Substitutions in an antibody Fv against a Streptococcus equi protein

The target was the crAss001_48 related protein of Streptococcus equi: MMFKKRIKDGKNHAIITGGAGYKTEDNKMKPHQKRFVEEYRQLTQRLSKLDKMLKKYAQGTLGFEPDCPIRLLQEQRRVMSEYVDILEARAKFEGVDLE

The starting Fv, numbered sequentially along its heavy (H:) and light (L:) chains, was: VH: EVKLHQSGAELVNPGASVKISCKAPGYILKHSNLEWVKQRPGHGLEWIGEIVTANGVTNYNEKFKDKATFTADTSSNTAYMQLSSLTSDDSAVYYCAKKSPNYWGQGTTVTVSS VL: DIELTQSPSSMYASLGERVTITCKASQDIGIYLNWFQQKPGKSPKTLIYHAAVLGDGVPSRFSGSGSGQDYSLIISSLEFEDMGIYYCLQSKGGSWTFGGGTKLELK

A model of the two together, with the target as the first chain:
Amino acid sequence: MMFKKRIKDGKNHAIITGGAGYKTEDNKMKPHQKRFVEEYRQLTQRLSKLDKMLKKYAQGTLGFEPDCPIRLLQEQRRVMSEYVDILEARAKFEGVDLE
Amino acid sequence: EVKLHQSGAELVNPGASVKISCKAPGYILKHSNLEWVKQRPGHGLEWIGEIVTANGVTNYNEKFKDKATFTADTSSNTAYMQLSSLTSDDSAVYYCAKKSPNYWGQGTTVTVSS
Amino acid sequence: DIELTQSPSSMYASLGERVTITCKASQDIGIYLNWFQQKPGKSPKTLIYHAAVLGDGVPSRFSGSGSGQDYSLIISSLEFEDMGIYYCLQSKGGSWTFGGGTKLELK
């Protein structure tokens, strides 16, 4: 009973306490900076996927017809790209290394 | 350091076509628009248009839509602008530029012989 | 089209002076204003982008301010190497437009 205490770790921060396998880069960033980097990473991945789809559509090699007009998806691409640009500019001001 | 490298100067005959290249590291072209700009003395700078290099979508200034054609080859990290039916009015320095962060190529001088 | 009116068209200034160049947009362009310098026979060099972000390798004596329709490029202490023509450019929406330029010469 006394040795069945479960250690709860809601965010892998055992990196600092001598836990194995944790990345050292995570200890340099504040929680909001980690969320910022993750937001940027997810946005750029989604942008890359949208670009791949749009390229296949233009080449006629997309295996399905999109449910919405292609021009709306192109406008979504433009807006996502502007958001990436803003996040990159913010990273310079905030001293955050995005890669 | 130079982030956008353009092809060299061109001397061409009237009525011919020319193709200007703009090469950049892949991380620069990955999600950005690439812009093309014309500069002549007395005419200032004129925006020709842009291309999304990742998917090939183009947007042309109406003035240049019958003059310029943009393409991109992501496998070589190179964008291209072809100018057709050249006249003396097409003699200029042509730049590629990244939209954001804003960087400029070194320029390509096109001279159309008279 | 979004028009940019740049002032002054030319000016003389002494070494060490504070220089201000202005750019007025015909409509609200938010952060989408860039400043670049061009010397004779050379390519443009970005100084400021997104209205206030200092370009890579640009000396800290350069700064940008403004929002909406009224923007300024400031050189806090003019140096000999700052001679040239300065341009504003807007990138809002689907097209670029340029200011007419400001030729900066040393006294």

All structures and outcomes below were computed predictions, not measurements.

1. After H:Ala54His + H:Ser100Lys, predicted affinity was far lower, so the starting Fv remained the working design. H:Ala54 in CDR-H2 had rested against target Asp51, and H:Ser100 in CDR-H3 against target Asp85. The variant could not be placed reliably on the target. Crowding by either larger side chain may have outweighed any attraction to these aspartates.

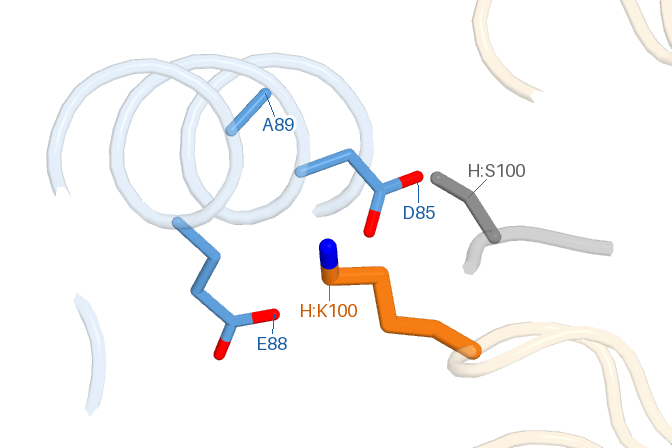
H:Ser100Lys beside target Asp85, Glu88 and Ala89, with the old side chain gray, the new one orange and target residues blue. The close-ups each come from a single predicted structure, whose polar contacts are dashed; a bond that most other predictions lack is treated as absent in the text.

2. The binder with H:Lys30Ile + L:Tyr32Phe was expected to bind about as avidly as the working design, and was not kept. H:Ile30 gave up a marginal contact with target Arg77, while L:Phe32 lay more firmly against target Glu82 and Ile86. Loss of the salt bridge from L:Asp56 to target Lys92 may have offset that packing.

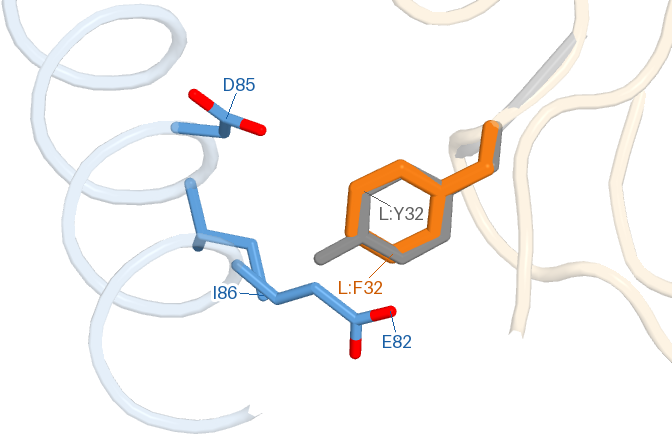
L:Tyr32Phe near target Glu82, Asp85 and Ile86, with the old binder laid onto the new pose.

3. The H:Val57Trp + L:Val53Ile variant performed better in the prediction and became the working design. In CDR-H2, valine had only grazed target Gln74, whereas the broad indole packed against it. L:Ile53 preserved the contact with target Phe93, although L:His50 lost its packing on target Asp85. Tryptophan's reach seemed the likelier benefit, but neither substitution was tested alone.

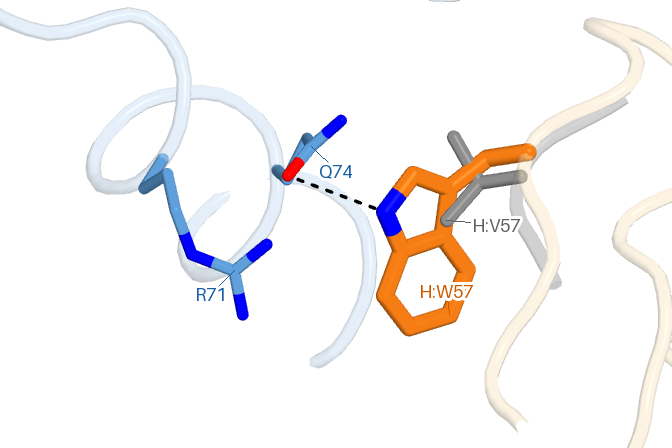
H:Val57Trp beside target Arg71 and Gln74.

4. With H:Asn55Gln + L:Leu54Ala, the binder was predicted to bind less strongly, and the pair was dropped. H:Gln55 retained asparagine's hydrogen bond to target Asp51 and packing against Asp51, Leu54 and Lys55, and added a hydrogen bond to target Gln74. Neither residue at L:54 touched the target steadily. The contacts did not explain the decline.

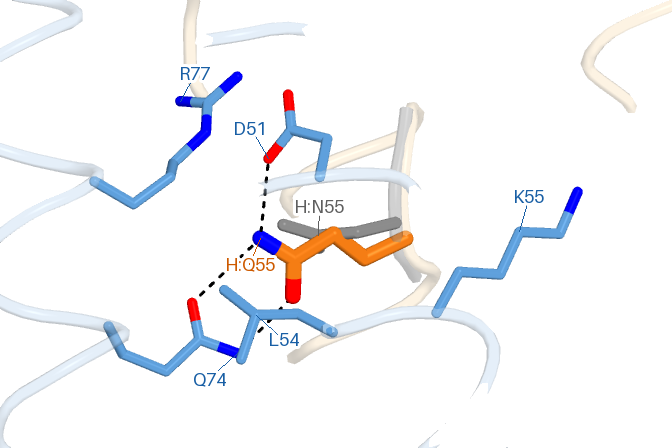
H:Asn55Gln among target Asp51, Leu54, Lys55 and Gln74.

5. After H:Lys30Thr + H:Trp57Phe, computed affinity was about the same, and the working design stood. H:Phe57 touched target Leu54, Ala58 and Ile70 as well as Gln74, a largely nonpolar patch suited to a phenyl ring. H:Thr30 remained peripheral, while L:Ile53 gained contacts with target Ala89 and Lys92. The wider packing brought no net advantage.

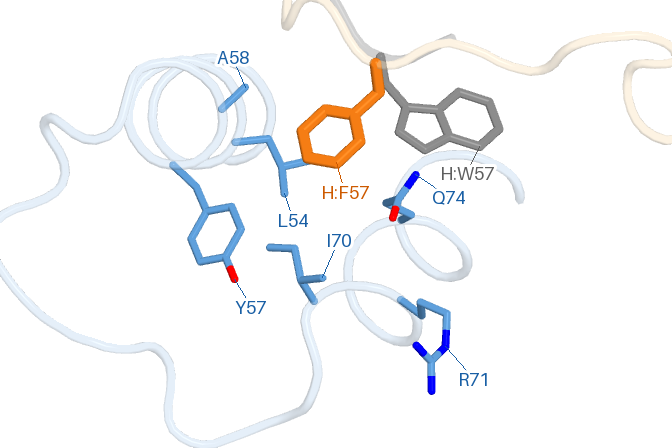
H:Trp57Phe among target Leu54, Ala58, Ile70 and Gln74.

6. The binder with L:Tyr32Asp + L:Ile53Val was expected to bind about as avidly as the working design, which was retained. L:Asp32 lost tyrosine's hydrogen bond and packing with target Glu82. L:Val53 still met target Phe93, and L:Tyr49 gained a hydrogen bond to target Lys92. The Glu82 contact thus appeared dispensable, or at least replaceable.

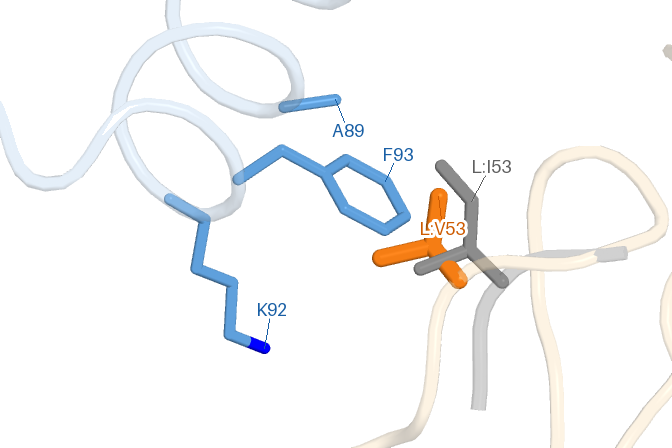
L:Ile53Val beside target Ala89, Lys92 and Phe93.

7. The H:Asn55Gly + L:Asp56Pro variant was predicted to perform far worse than the working design and was discarded. No dependable binding arrangement emerged. Glycine removed the amide that had bonded to target Asp51, and proline removed the charge paired with target Lys92. Both also alter backbone flexibility, so either loop might have changed shape.

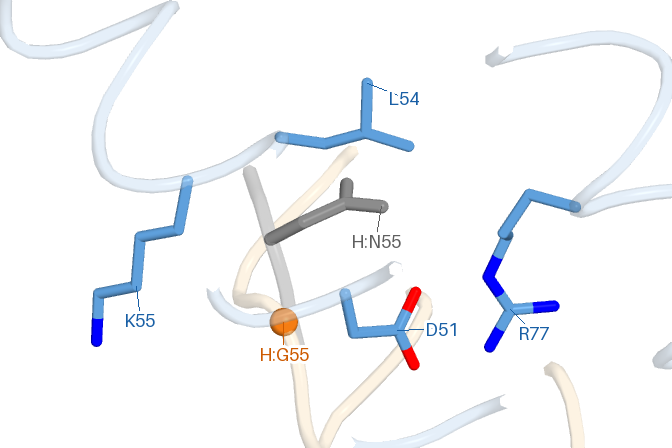
H:Asn55Gly near target Asp51, Leu54 and Lys55.

8. With H:His31Arg + L:Tyr32Phe, the binder was modelled as binding about as strongly, and neither substitution was kept. H:His31 in CDR-H1 had contacted target Thr44 and made a backbone hydrogen bond to Arg77, whereas arginine only brushed Arg77. L:Phe32 lost the hydrogen bond to target Glu82 but packed against Glu82, Asp85 and Ile86. H:Ser100 exchanged packing for a hydrogen bond to target Asp85, L:His50 gained packing, and the L:Asp56 salt bridge disappeared. Gains and losses apparently balanced.

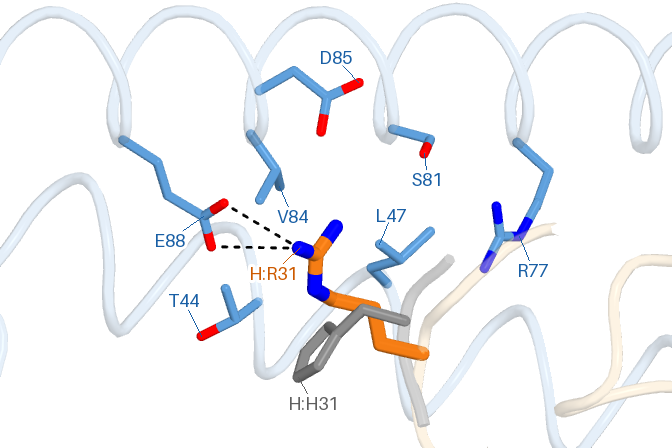
H:His31Arg among target Thr44, Leu47, Arg77 and Ser81.

9. After H:His31Asp + H:Asn55Gln, predicted affinity was far lower, and the variant was rejected. It had no reliable placement on the target. Because H:Gln55 had accompanied a smaller decline in variant 4, aspartate plausibly added to the damage, perhaps by putting a carboxylate where histidine had packed against target Thr44.

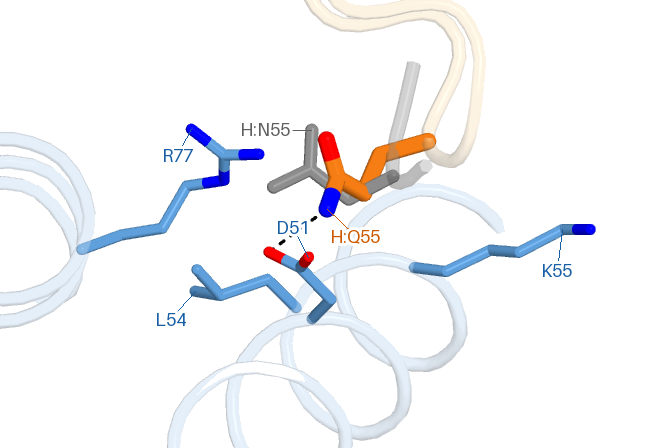
H:Asn55Gln beside target Asp51, Leu54, Lys55 and Arg77.

10. The binder with H:His31Met + H:Ala54Pro was expected to bind less avidly than the working design and was set aside. Methionine preserved the contact with target Thr44 and the backbone bond to Arg77, proline still met target Asp51, and L:His50 regained target Asp85. These contacts left the loss unexplained, although proline might have strained CDR-H2.

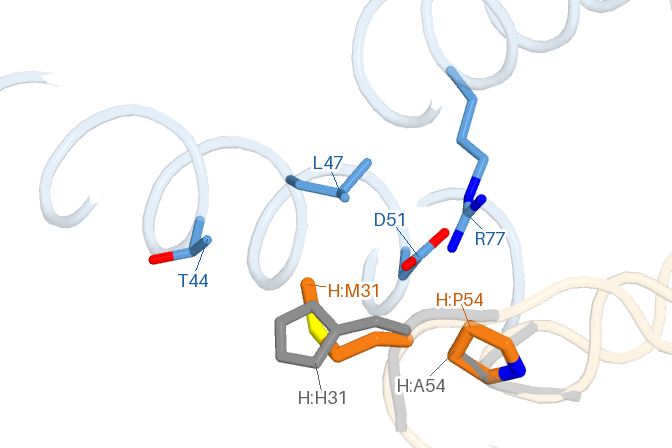
H:His31Met + H:Ala54Pro near target Thr44, Leu47, Asp51 and Arg77.

11. The L:Tyr32Val + L:Gly93Ser variant performed worse in the prediction and was not kept. Valine lost tyrosine's interactions with target Glu82. In CDR-L3, glycine had skimmed target Arg78 and Glu82, and serine skimmed only Arg78. Since variant 6 had tolerated losing the tyrosine, valine's branched shape or the loss of glycine's flexibility seemed likelier causes.

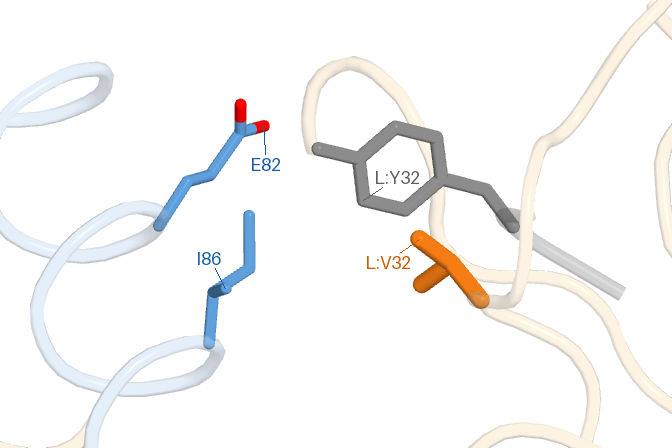
L:Tyr32Val beside target Glu82 and Ile86.

12. With H:Val52Arg + L:Ile53Tyr, the binder was predicted to bind far less strongly, and the pair was discarded. No trustworthy complex was obtained. H:Val52 had lain against target Arg77, where another arginine risked repulsion, and tyrosine might have been too bulky beside target Phe93. The two effects could not be separated.

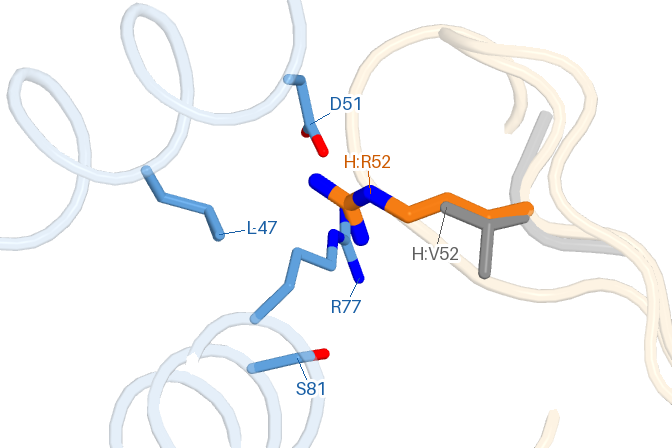
H:Val52Arg near target Leu47, Asp51, Arg77 and Ser81, with the variant laid onto the earlier design's pose.

13. After L:His50Tyr + L:Ala52Ser, computed affinity was higher, and both CDR-L2 substitutions entered the working design. Histidine had scarcely reached target Ala89, whereas tyrosine packed against it. Alanine's small side chain plausibly left room on the helix for the larger ring. Position L:52 made no steady contact before or after, though an indirect contribution remained possible.

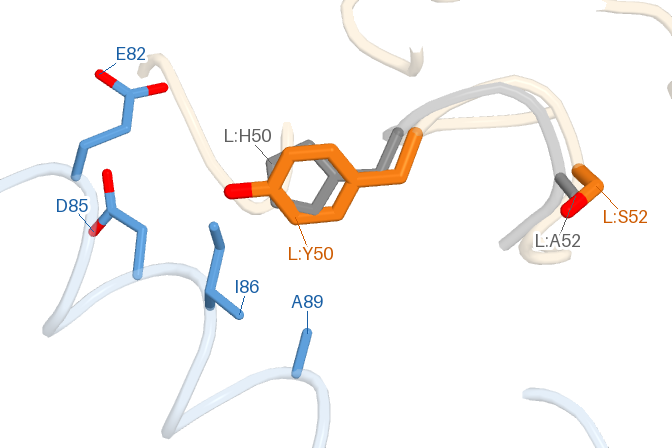
L:His50Tyr + L:Ala52Ser near target Glu82, Asp85, Ile86 and Ala89.

14. The binder with H:Ser100Asn + H:Asn102Leu was expected to bind more avidly than the working design, and replaced it. H:Asn100 kept the packing against target Asp85 and added a hydrogen bond, its amide being a suitable donor for a carboxylate. This probably helped, although H:Leu102, which lacked steady target contact, might have influenced CDR-H3. L:Tyr32 lost its packing against target Glu82.

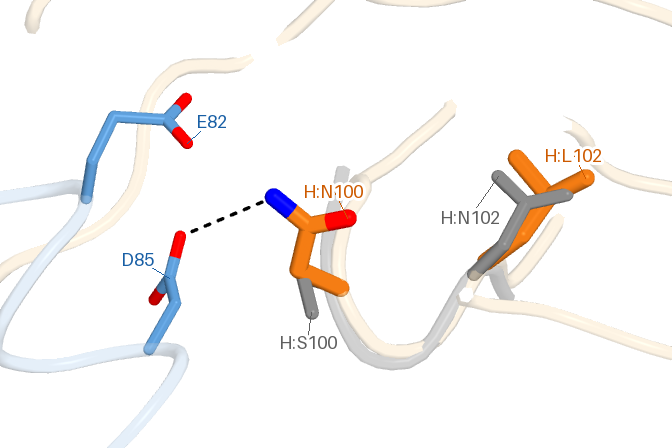
H:Ser100Asn + H:Asn102Leu with target Glu82 and Asp85.

15. The H:Val52Ala + L:Tyr50Lys variant was predicted to perform worse than the working design and was dropped. Alanine hardly reached target Arg77, and lysine lay against target Asp85 instead of Ala89, without forming a salt bridge. A new hydrogen bond from H:Asn33 to target Arg77 apparently did not repay the lost valine and tyrosine packing.

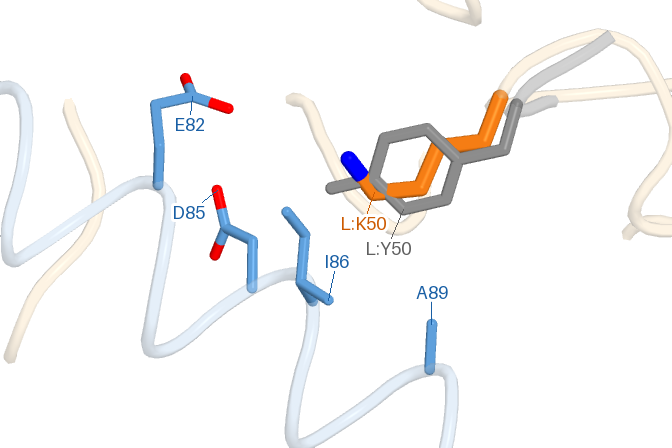
L:Tyr50Lys near target Glu82, Asp85, Ile86 and Ala89.

16. With H:Ala54Arg + L:Gly94Ala, the binder was modelled as binding far less strongly and was rejected. H:Arg54 formed a salt bridge with target Asp51 and touched Leu47, but approached the like charge of target Arg77. The Fv shifted: H:His31 lost contacts with target Leu47 and Arg77, H:Val52 lost its packing, and H:Tyr27 met target Glu88, Leu98 and Glu99. Position L:94 had no steady contact, making arginine the likelier cause.

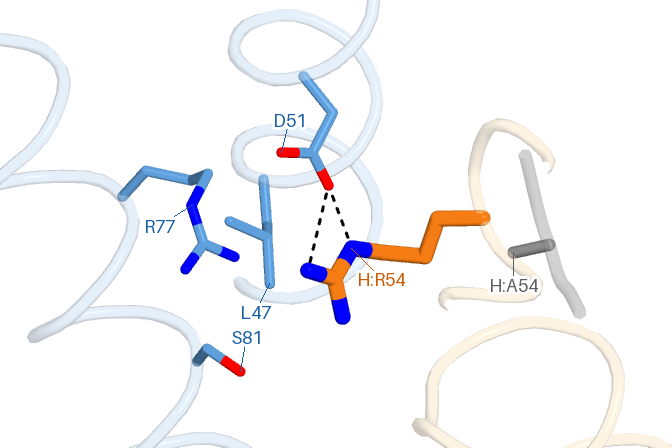
H:Ala54Arg near target Leu47, Asp51 and Arg77, with the old binder laid onto the new pose.

17. After H:Trp57Phe + L:Tyr49Phe, predicted affinity was about the same, and the working design was unchanged. H:Phe57 traded tryptophan's hydrogen bond to target Gln74 for the wider packing seen in variant 5. The framework substitution at L:49 removed a faint contact with target Lys92, and L:Tyr32 again packed against target Glu82. Either aromatic residue seemed adequate at H:57.

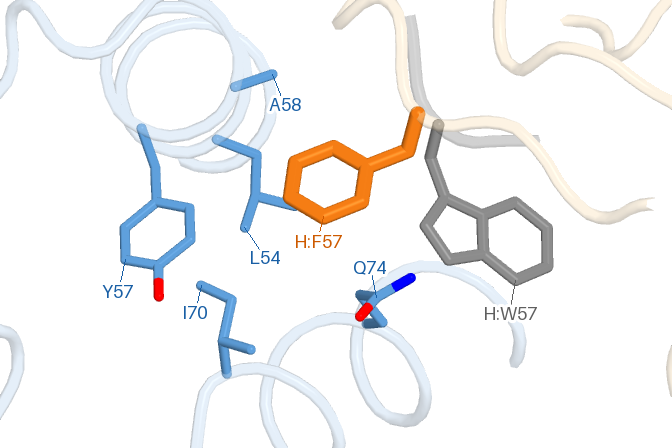
H:Trp57Phe among target Leu54, Tyr57, Ala58, Ile70 and Gln74.

The best design overall was variant 14, carrying H:Val57Trp + H:Ser100Asn + H:Asn102Leu + L:His50Tyr + L:Ala52Ser + L:Val53Ile. It was predicted to bind far better than the starting Fv, with moderate confidence in the modelled interface.

Its sequence was: VH: EVKLHQSGAELVNPGASVKISCKAPGYILKHSNLEWVKQRPGHGLEWIGEIVTANGWTNYNEKFKDKATFTADTSSNTAYMQLSSLTSDDSAVYYCAKKNPLYWGQGTTVTVSS VL: DIELTQSPSSMYASLGERVTITCKASQDIGIYLNWFQQKPGKSPKTLIYYASILGDGVPSRFSGSGSGQDYSLIISSLEFEDMGIYYCLQSKGGSWTFGGGTKLELK

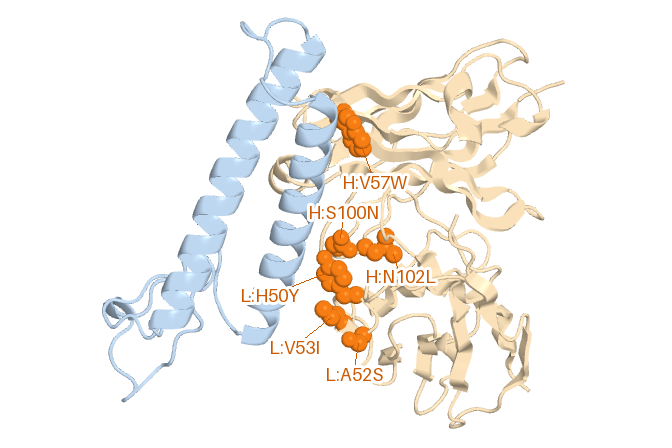
The whole final complex, with the target pale blue, the binder pale orange and side chains differing from the start as orange spheres.

The predictions favored a binder that held CDR-H2 against the target's helices: H:Val52 on Arg77, a small H:Ala54 on Asp51, the H:Asn55 amide bonded to Asp51, and an aromatic H:57 at Gln74. H:His31 added packing against target Thr44 and Leu47 and backbone bonds to Arg77 and Ser81. Further along, they favored a neutral hydrogen-bond donor at H:100 for target Asp85, tyrosine at L:50 over Ala89, and isoleucine or valine at L:53 against Phe93. L:Tyr32 bonded to target Glu82 but tolerated some replacements.

Because substitutions came in pairs, individual preferences remained inferences. Within that limit, the predictions favored avoiding arginine at H:52 or H:54 near target Arg77, alanine at H:52, bulk or proline at H:54, replacement of H:Asn55, aspartate at H:31, and lysine at H:100 or L:50, even with an acidic target residue nearby.